# Antibody Fv variants against the NADH:ubiquinone oxidoreductase 24 kD subunit

The target is the NADH:ubiquinone oxidoreductase 24 kD subunit from Halobacteroidaceae.

Target sequence: MNEITVCVGSSCHLKGAPQIIKKLKKLVRRYDLETEVNLSASFCLGCCTEGVIVKFDEEIITNVSPDNIVDIFYSQLEGEI

Starting Fv, with heavy chain (HC) and light chain (LC) each numbered sequentially: VH: QVQLQESGPGLVKPSETLSLTCTVSGFSVSDGVWHWVRQAPGKGLEWLGVINRKGEPRYNTPFTSRLTISVDTSKNQFSLKLSSVTAADTAVYYCARAEELAFGHWGQGTLVTVSS VL: EIVLTQSPDFQSVTPKEKVTITCRASQSVSHFLHWYQQKPDQSPKLLIKHVDSLQSGIPSRFSGSGSGTDFTLTINSLEAEDAATYYCQQTKRRPYTFGQGTKLEIK

In silico complex, binder last:
Amino acid sequence: MNEITVCVGSSCHLKGAPQIIKKLKKLVRRYDLETEVNLSASFCLGCCTEGVIVKFDEEIITNVSPDNIVDIFYSQLEGEI
Amino acid sequence: QVQLQESGPGLVKPSETLSLTCTVSGFSVSDGVWHWVRQAPGKGLEWLGVINRKGEPRYNTPFTSRLTISVDTSKNQFSLKLSSVTAADTAVYYCARAEELAFGHWGQGTLVTVSS
Amino acid sequence: EIVLTQSPDFQSVTPKEKVTITCRASQSVSHFLHWYQQKPDQSPKLLIKHVDSLQSGIPSRFSGSGSGTDFTLTINSLEAEDAATYYCQQTKRRPYTFGQGTKLEIK
Repeated sequence: MNEITVCVGSSCHLKGAPQIIKKLKKLVRRYDLETEVNLSASFCLGCCTEGVIVKFDEEIITNVSPDNIVDIFYSQLEGEI
Repeated sequence: QVQLQESGPGLVKPSETLSLTCTVSGFSVSDGVWHWVRQAPGKGLEWLGVINRKGEPRYNTPFTSRLTISVDTSKNQFSLKLSSVTAADTAVYYCARAEELAFGHWGQGTLVTVSS
Repeated sequence: EIVLTQSPDFQSVTPKEKVTITCRASQSVSHFLHWYQQKPDQSPKLLIKHVDSLQSGIPSRFSGSGSGTDFTLTINSLEAEDAATYYCQQTKRRPYTFGQGTKLEIK
């Protein structure tokens, strides 16, 4: 896991993108991943109807919210093992 | 509530294959990350390997040539096969489910003795 | 391979006393360190994940601290039921490894 991109378009912003970014920053720092993981934002055009879109490397995860992003993050770490 | 239970023969002859099954209750085996750990009598815990949600196994280095971990979704089970066993493989074998990388659910353990 | 060295290997302790068990990693494991309790003839039981997250149903007298290479499990006011072997585990990097264990007995 080297790249995490959060959609920050208007619709995603209302669905919790800022809170998702805040939680991801805390996780990256807690596990000393600042040099391994590039956390970035992108304006996503199109697919934000069912929650926030977050991309982990080449994998796009839909329906992301502040309530599930922590579990998704750990699942991505478990997938790399 | 998730429950795991190991099953298989308690006695295996040298050079044969040790084969164990972990039966998962209360959770779909396809949704979890599953580990095998063993403990030789009077010794510490040794991680053997994992199978992830994508069905991809990863093995501890000494076991790479002898160990197979697999999933059977129709029976809600995952399994371990360890080939070419010796007395050094005598241990209690545990299956476990990882949650946030930590092993939160363990089977009861099953003793496998390798002896002629 | 990351080696985890626990200290002490064995400790006999009076009830109600504070117990400290240390775990030292041969290289940084960040916060990917977990603690287990194992009683005779039982499976390991997860006590604390990710250094300091106490698991549901575990008494609040158990706590964890540390980061990087130096970690501590603390039992504040030991109970008789805490007689067991305790293991640390790292999951930063494969192969996942356990400490050699610390056996606690009651005086």

All structures and binding outcomes here are computed predictions, not assay results.

## CDR-H2 and the target's C-terminal end

Step 1. Carrying HC R53E, R58M and A98Y, the binder is predicted to bind worse than the starting design, which remains the current lead. HC Arg53 originally forms a salt bridge with target Glu78, HC Ala98 grazes that residue, and HC Arg58 contacts target Ile81. Reversing the charge beside Glu78 may cause repulsion, but the variant cannot be placed reliably and no mutation is isolated.

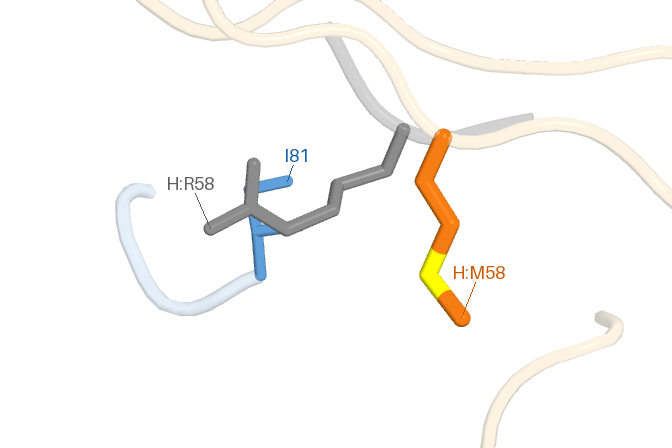
HC R58M beside target Ile81, with the old side chain gray, the new one orange and the target blue. Here and below, any dashes link polar atoms that lie close in one sampled model; the description keeps to bonds found in a majority of the models.

Step 2. Per the model, HC R53K probably does not alter affinity, and the current lead stays. The lysine pairs with target Asp71, whereas the arginine pairs with Glu78. Trading one salt bridge for another on the same helix plausibly evens out.

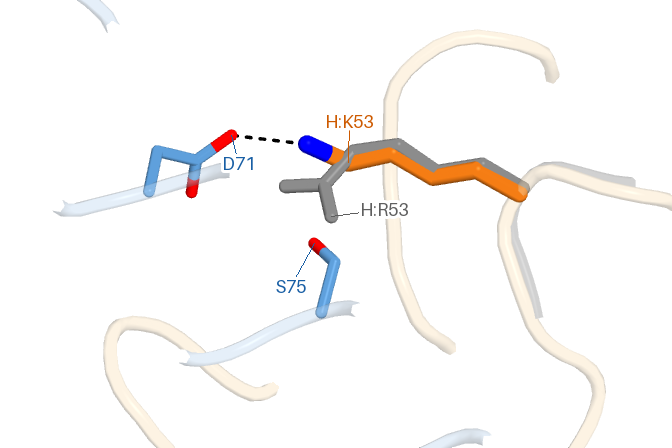
HC R53K near target Asp71 and Ser75, with the old binder laid onto the new pose.

Step 3. The model says HC R53N and P57T with LC R94Y strengthen the interface, making this the current lead. HC Asn53 gives up the salt bridge, and HC Thr57 only brushes target Ile81. In CDR-L3, LC Tyr94 still rests against Ile81 but loses the arginine's hydrogen bonds to the target backbone. New contacts elsewhere may outweigh these losses: HC Asn52 hydrogen-bonds to the backbone of target Gly79, and both it and HC Glu56 settle against Ile81.

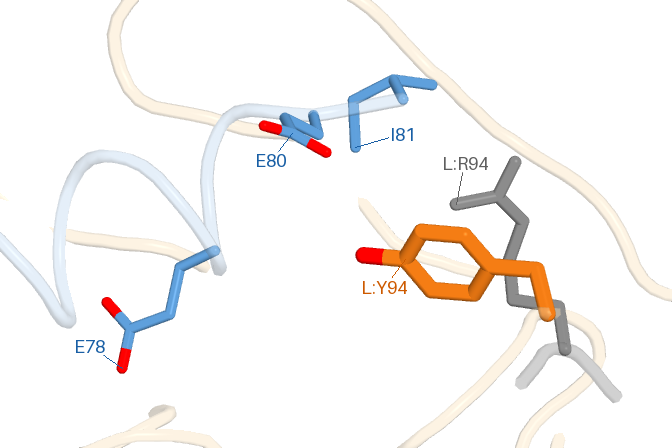
LC R94Y with target Glu78, Glu80 and Ile81.

## CDR-H3 and the light-chain histidines

Step 4. Swapping in HC E100L with LC H31A and K92N leaves a weaker predicted binder, so the current lead stands. HC Leu100 keeps contact with target Tyr74 and removes a negative charge near target Asp71, but the backbone hydrogen bond to Glu78 disappears. LC Ala31 still touches target Tyr31 but lets go of Arg30, while LC Asn92 loses only marginal contacts. The missing hydrogen bonds may cost more than the charge relief returns.

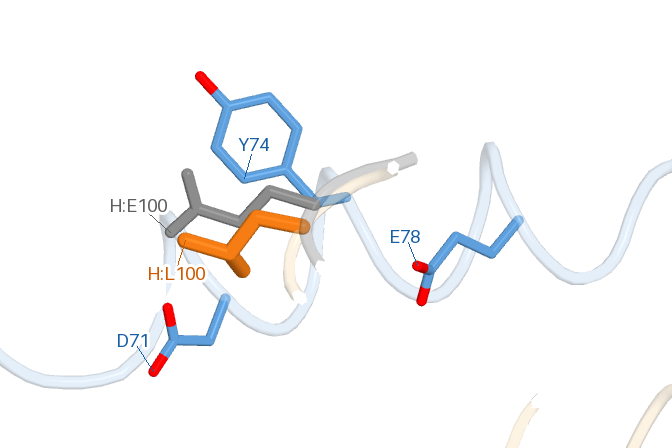
HC E100L with target Asp71, Tyr74 and Glu78.

Step 5. Predicted affinity following HC R58F with LC H31E and H50F falls far below the current lead's, and no dependable pose emerges. In the lead, HC Arg58 lies against target Ile81, LC His31 hydrogen-bonds to the backbone of target Arg30, and LC His50 in CDR-L2 bonds to target Tyr31. Phenylalanine's side chain cannot hydrogen-bond, which is one possible cause among several.

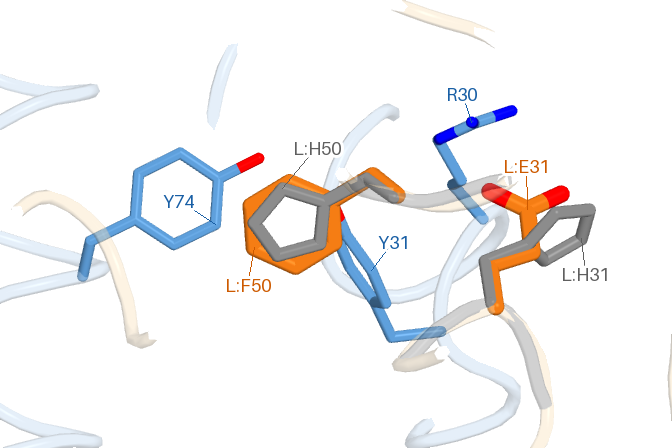
LC H50F and H31E near target Arg30, Tyr31 and Tyr74, with the variant laid onto the earlier design's pose.

Step 6. With HC V50I, HC E100I and LC H31W, the binder is expected to bind far worse than the current lead. The original residues touch target Ile81, Tyr74 and Arg30 respectively, so three parts of the site change at once. Added bulk or branching may fit poorly, but the modelled complex is too uncertain to say where.

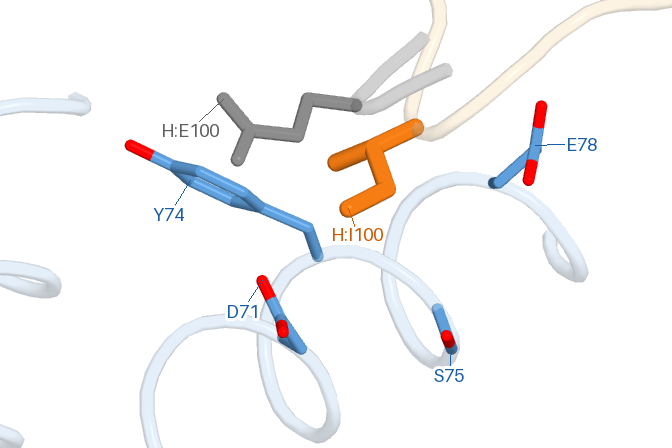
HC E100I with target Asp71, Tyr74, Ser75 and Glu78.

## CDR-L1 and the heavy-chain loops

Step 7. According to the model, HC A98S with LC S30A probably lowers affinity, and neither is kept. HC Ser98 turns a packing contact with target Glu78 into a hydrogen bond. LC Ala30 still sits against target Tyr31 and Asp32, but loses the serine's hydrogen bonds to Asp32 and to the backbone of Arg30 and Tyr31. That network may be worth more than the new bond, though the two effects are not separated.

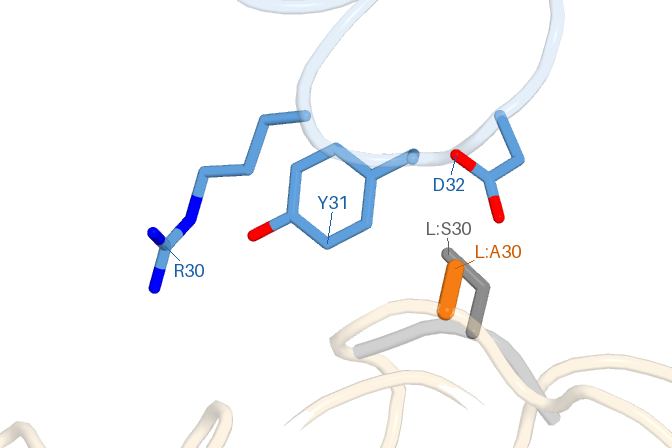
LC S30A with target Arg30, Tyr31 and Asp32.

Step 8. The model says LC S30L alone greatly weakens the interface, leaving no credible pose. LC Ser30 sits where a target helix gives way to a loop. Leucine has no hydroxyl for the polar groups there and is probably too large.

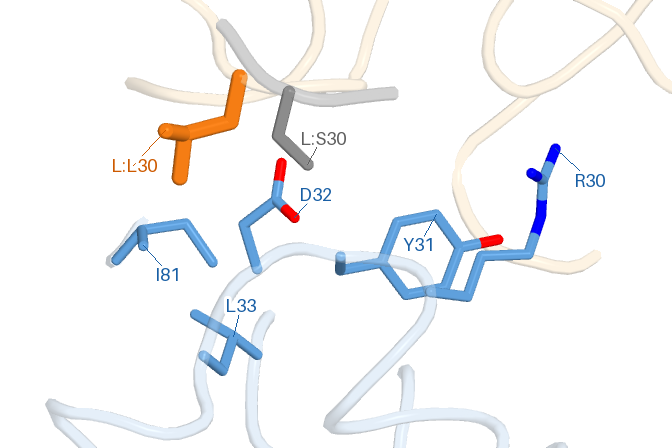
LC S30L with target Arg30, Tyr31, Asp32 and Leu33.

Step 9. Introducing HC E56I and E100L gives a much weaker predicted binder. In the current lead, HC Glu56 leans on target Ile81 and HC Glu100 contacts target Tyr74 and Glu78. The variant's contacts are too uncertain to explain the loss, but making both acids hydrophobic brings no modelled benefit.

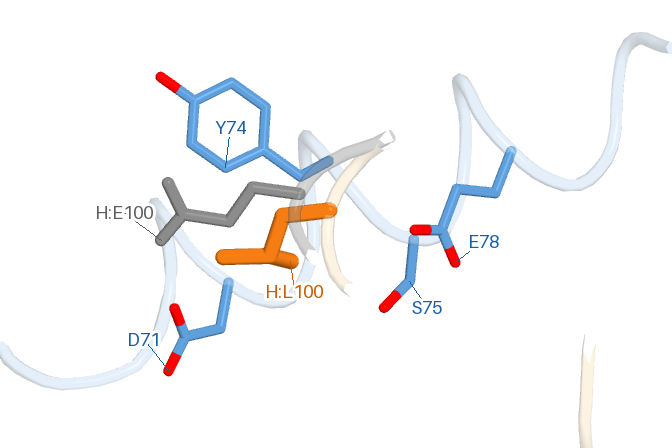
HC E100L with target Asp71, Tyr74, Ser75 and Glu78.

Step 10. Computed affinity after LC S30R drops sharply relative to the current lead. Arginine could in principle pair with target Asp32, a partner of the serine, yet the model finds no convincing complex. As with leucine, size seems to be the obstacle.

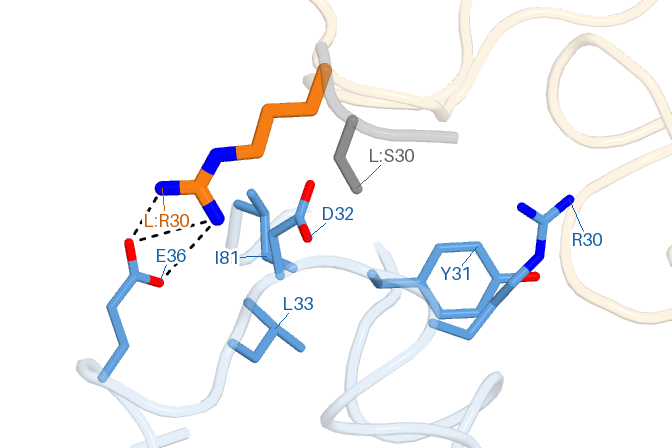
LC S30R with target Arg30, Tyr31, Asp32 and Glu36.

Step 11. Carrying HC V33H, HC E56Y and LC H31W, the binder is predicted to bind far worse and cannot be positioned reliably. Larger rings replace residues that contact target Glu78, Ile81 and Arg30 respectively, so crowding is plausible. LC Trp31 also appears in step 6, but neither step tests it alone.

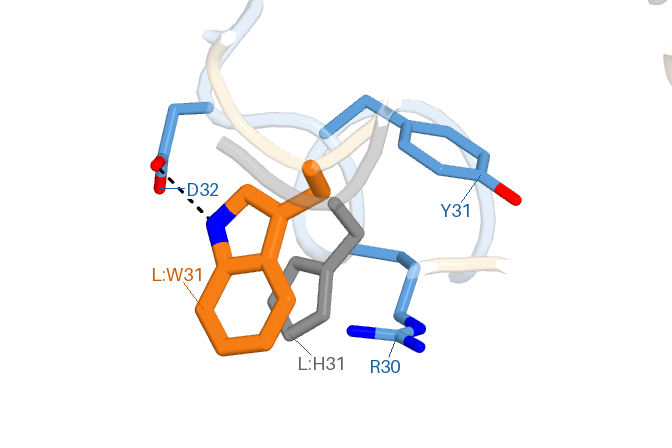
LC H31W with target Arg30, Tyr31 and Asp32.

Step 12. Per the model, LC F32I probably lowers affinity by a wide margin. LC Phe32 lies against both target Tyr31 and Leu77, spanning two helices, while the isoleucine variant has no trustworthy pose. Hydrophobicity alone appears insufficient without the ring's reach and flat face.

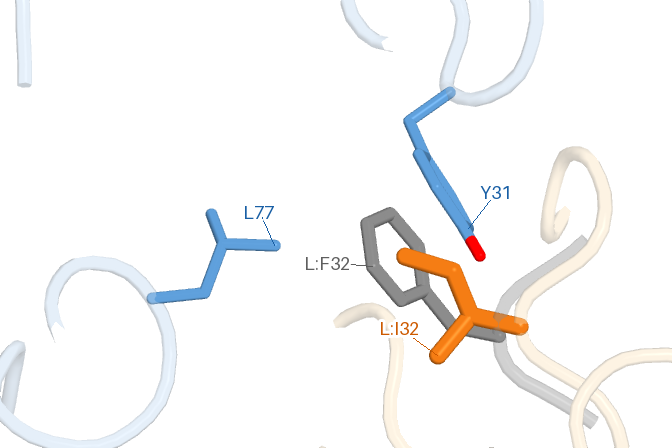
LC F32I with target Tyr31 and Leu77.

Step 13. The model says HC L101T with LC S30Y severely weakens the interface, so the design from step 3 remains the current lead. Threonine offers less nonpolar surface where HC Leu101 meets target Leu77 and Glu78, and tyrosine puts bulk into the hydrogen-bonding site of LC Ser30. Either could explain why no clear pose forms.

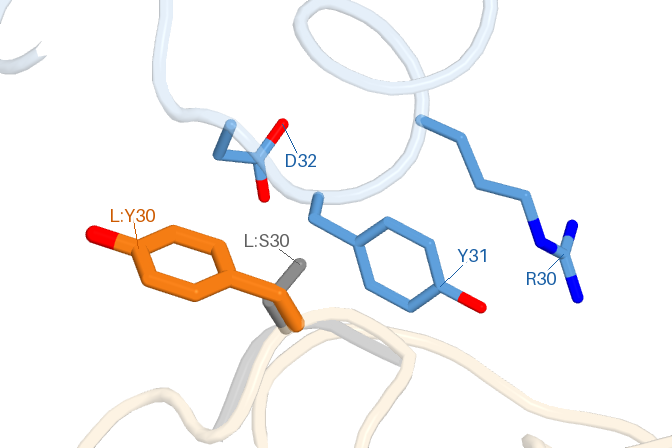
LC S30Y near target Arg30, Tyr31 and Asp32, with the variant laid onto the earlier design's pose.

## Target Asp71 to Ile81

Step 14. Swapping in HC N53R and LC Y94F yields a stronger predicted binder, which becomes the current lead. HC Arg53 regains its salt bridge with target Glu78 and hydrogen-bonds to Ser75, although HC Val33 loses touch with Glu78. LC Phe94 stays against target Ile81, suggesting that the tyrosine hydroxyl is dispensable. Either mutation may contribute to the gain.

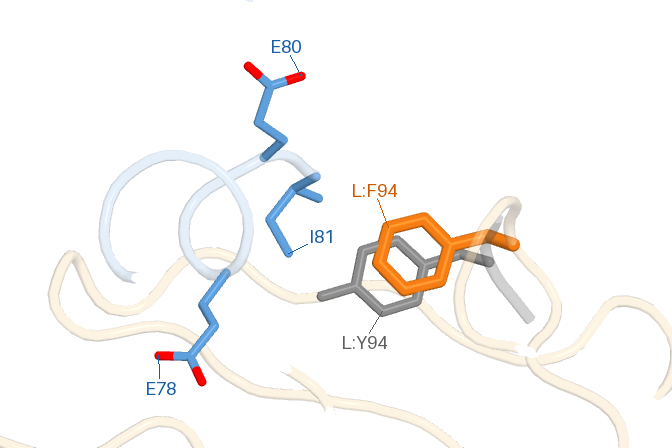
LC Y94F with target Glu78, Glu80 and Ile81.

Step 15. Predicted affinity following HC E100H increases over the current lead, and the mutation is kept. HC Glu100 holds a negative charge close to target Asp71, whereas histidine hydrogen-bonds to that aspartate while preserving the Tyr74 packing and the backbone bond to Glu78. Turning repulsion into attraction seems to outweigh two losses: the bond from HC Arg53 to target Ser75, and a salt bridge from LC Lys92 to target Glu36.

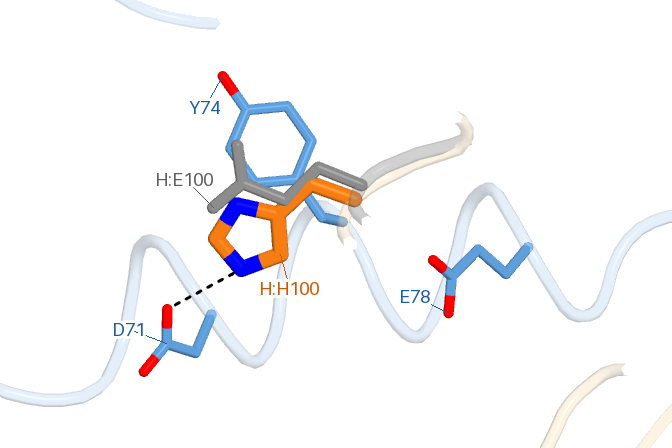
HC E100H with target Asp71, Tyr74 and Glu78.

## The whole interface

The design from step 15 is the best overall and is predicted to bind far better than the start. It differs by HC P57T, HC E100H and LC R94F, and its interface is modelled with confidence.

Final Fv: VH: QVQLQESGPGLVKPSETLSLTCTVSGFSVSDGVWHWVRQAPGKGLEWLGVINRKGETRYNTPFTSRLTISVDTSKNQFSLKLSSVTAADTAVYYCARAEHLAFGHWGQGTLVTVSS VL: EIVLTQSPDFQSVTPKEKVTITCRASQSVSHFLHWYQQKPDQSPKLLIKHVDSLQSGIPSRFSGSGSGTDFTLTINSLEAEDAATYYCQQTKRFPYTFGQGTKLEIK

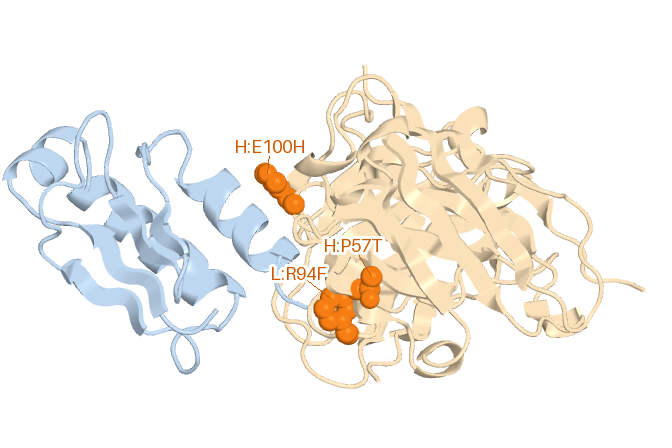
The final complex, with the target pale blue, the binder pale orange and side chains that differ from the start as orange spheres.

Around target Arg30, Tyr31 and Asp32, the predictions favor a small hydrogen-bonding serine at LC 30 and an aromatic ring at LC 32. LC His31 and His50 add hydrogen bonds and LC Asp52 pairs with target Arg30, though none is tested alone.

Along the target helix bearing Asp71 and Glu78, they favor a hydrogen-bonding histidine at HC 100, with a positive charge at HC 53 and leucine packing at HC 101. Target Ile81 appears suited to an aromatic residue at LC 94, supported by HC Asn52, Glu56 and Arg58.

The clearest things to avoid are bulk at LC 30, isoleucine in place of the ring at LC 32, and an acid at HC 100. Aliphatic residues at HC 100 and replacements for LC His31 also fare poorly in the predictions, but are seen only alongside other mutations.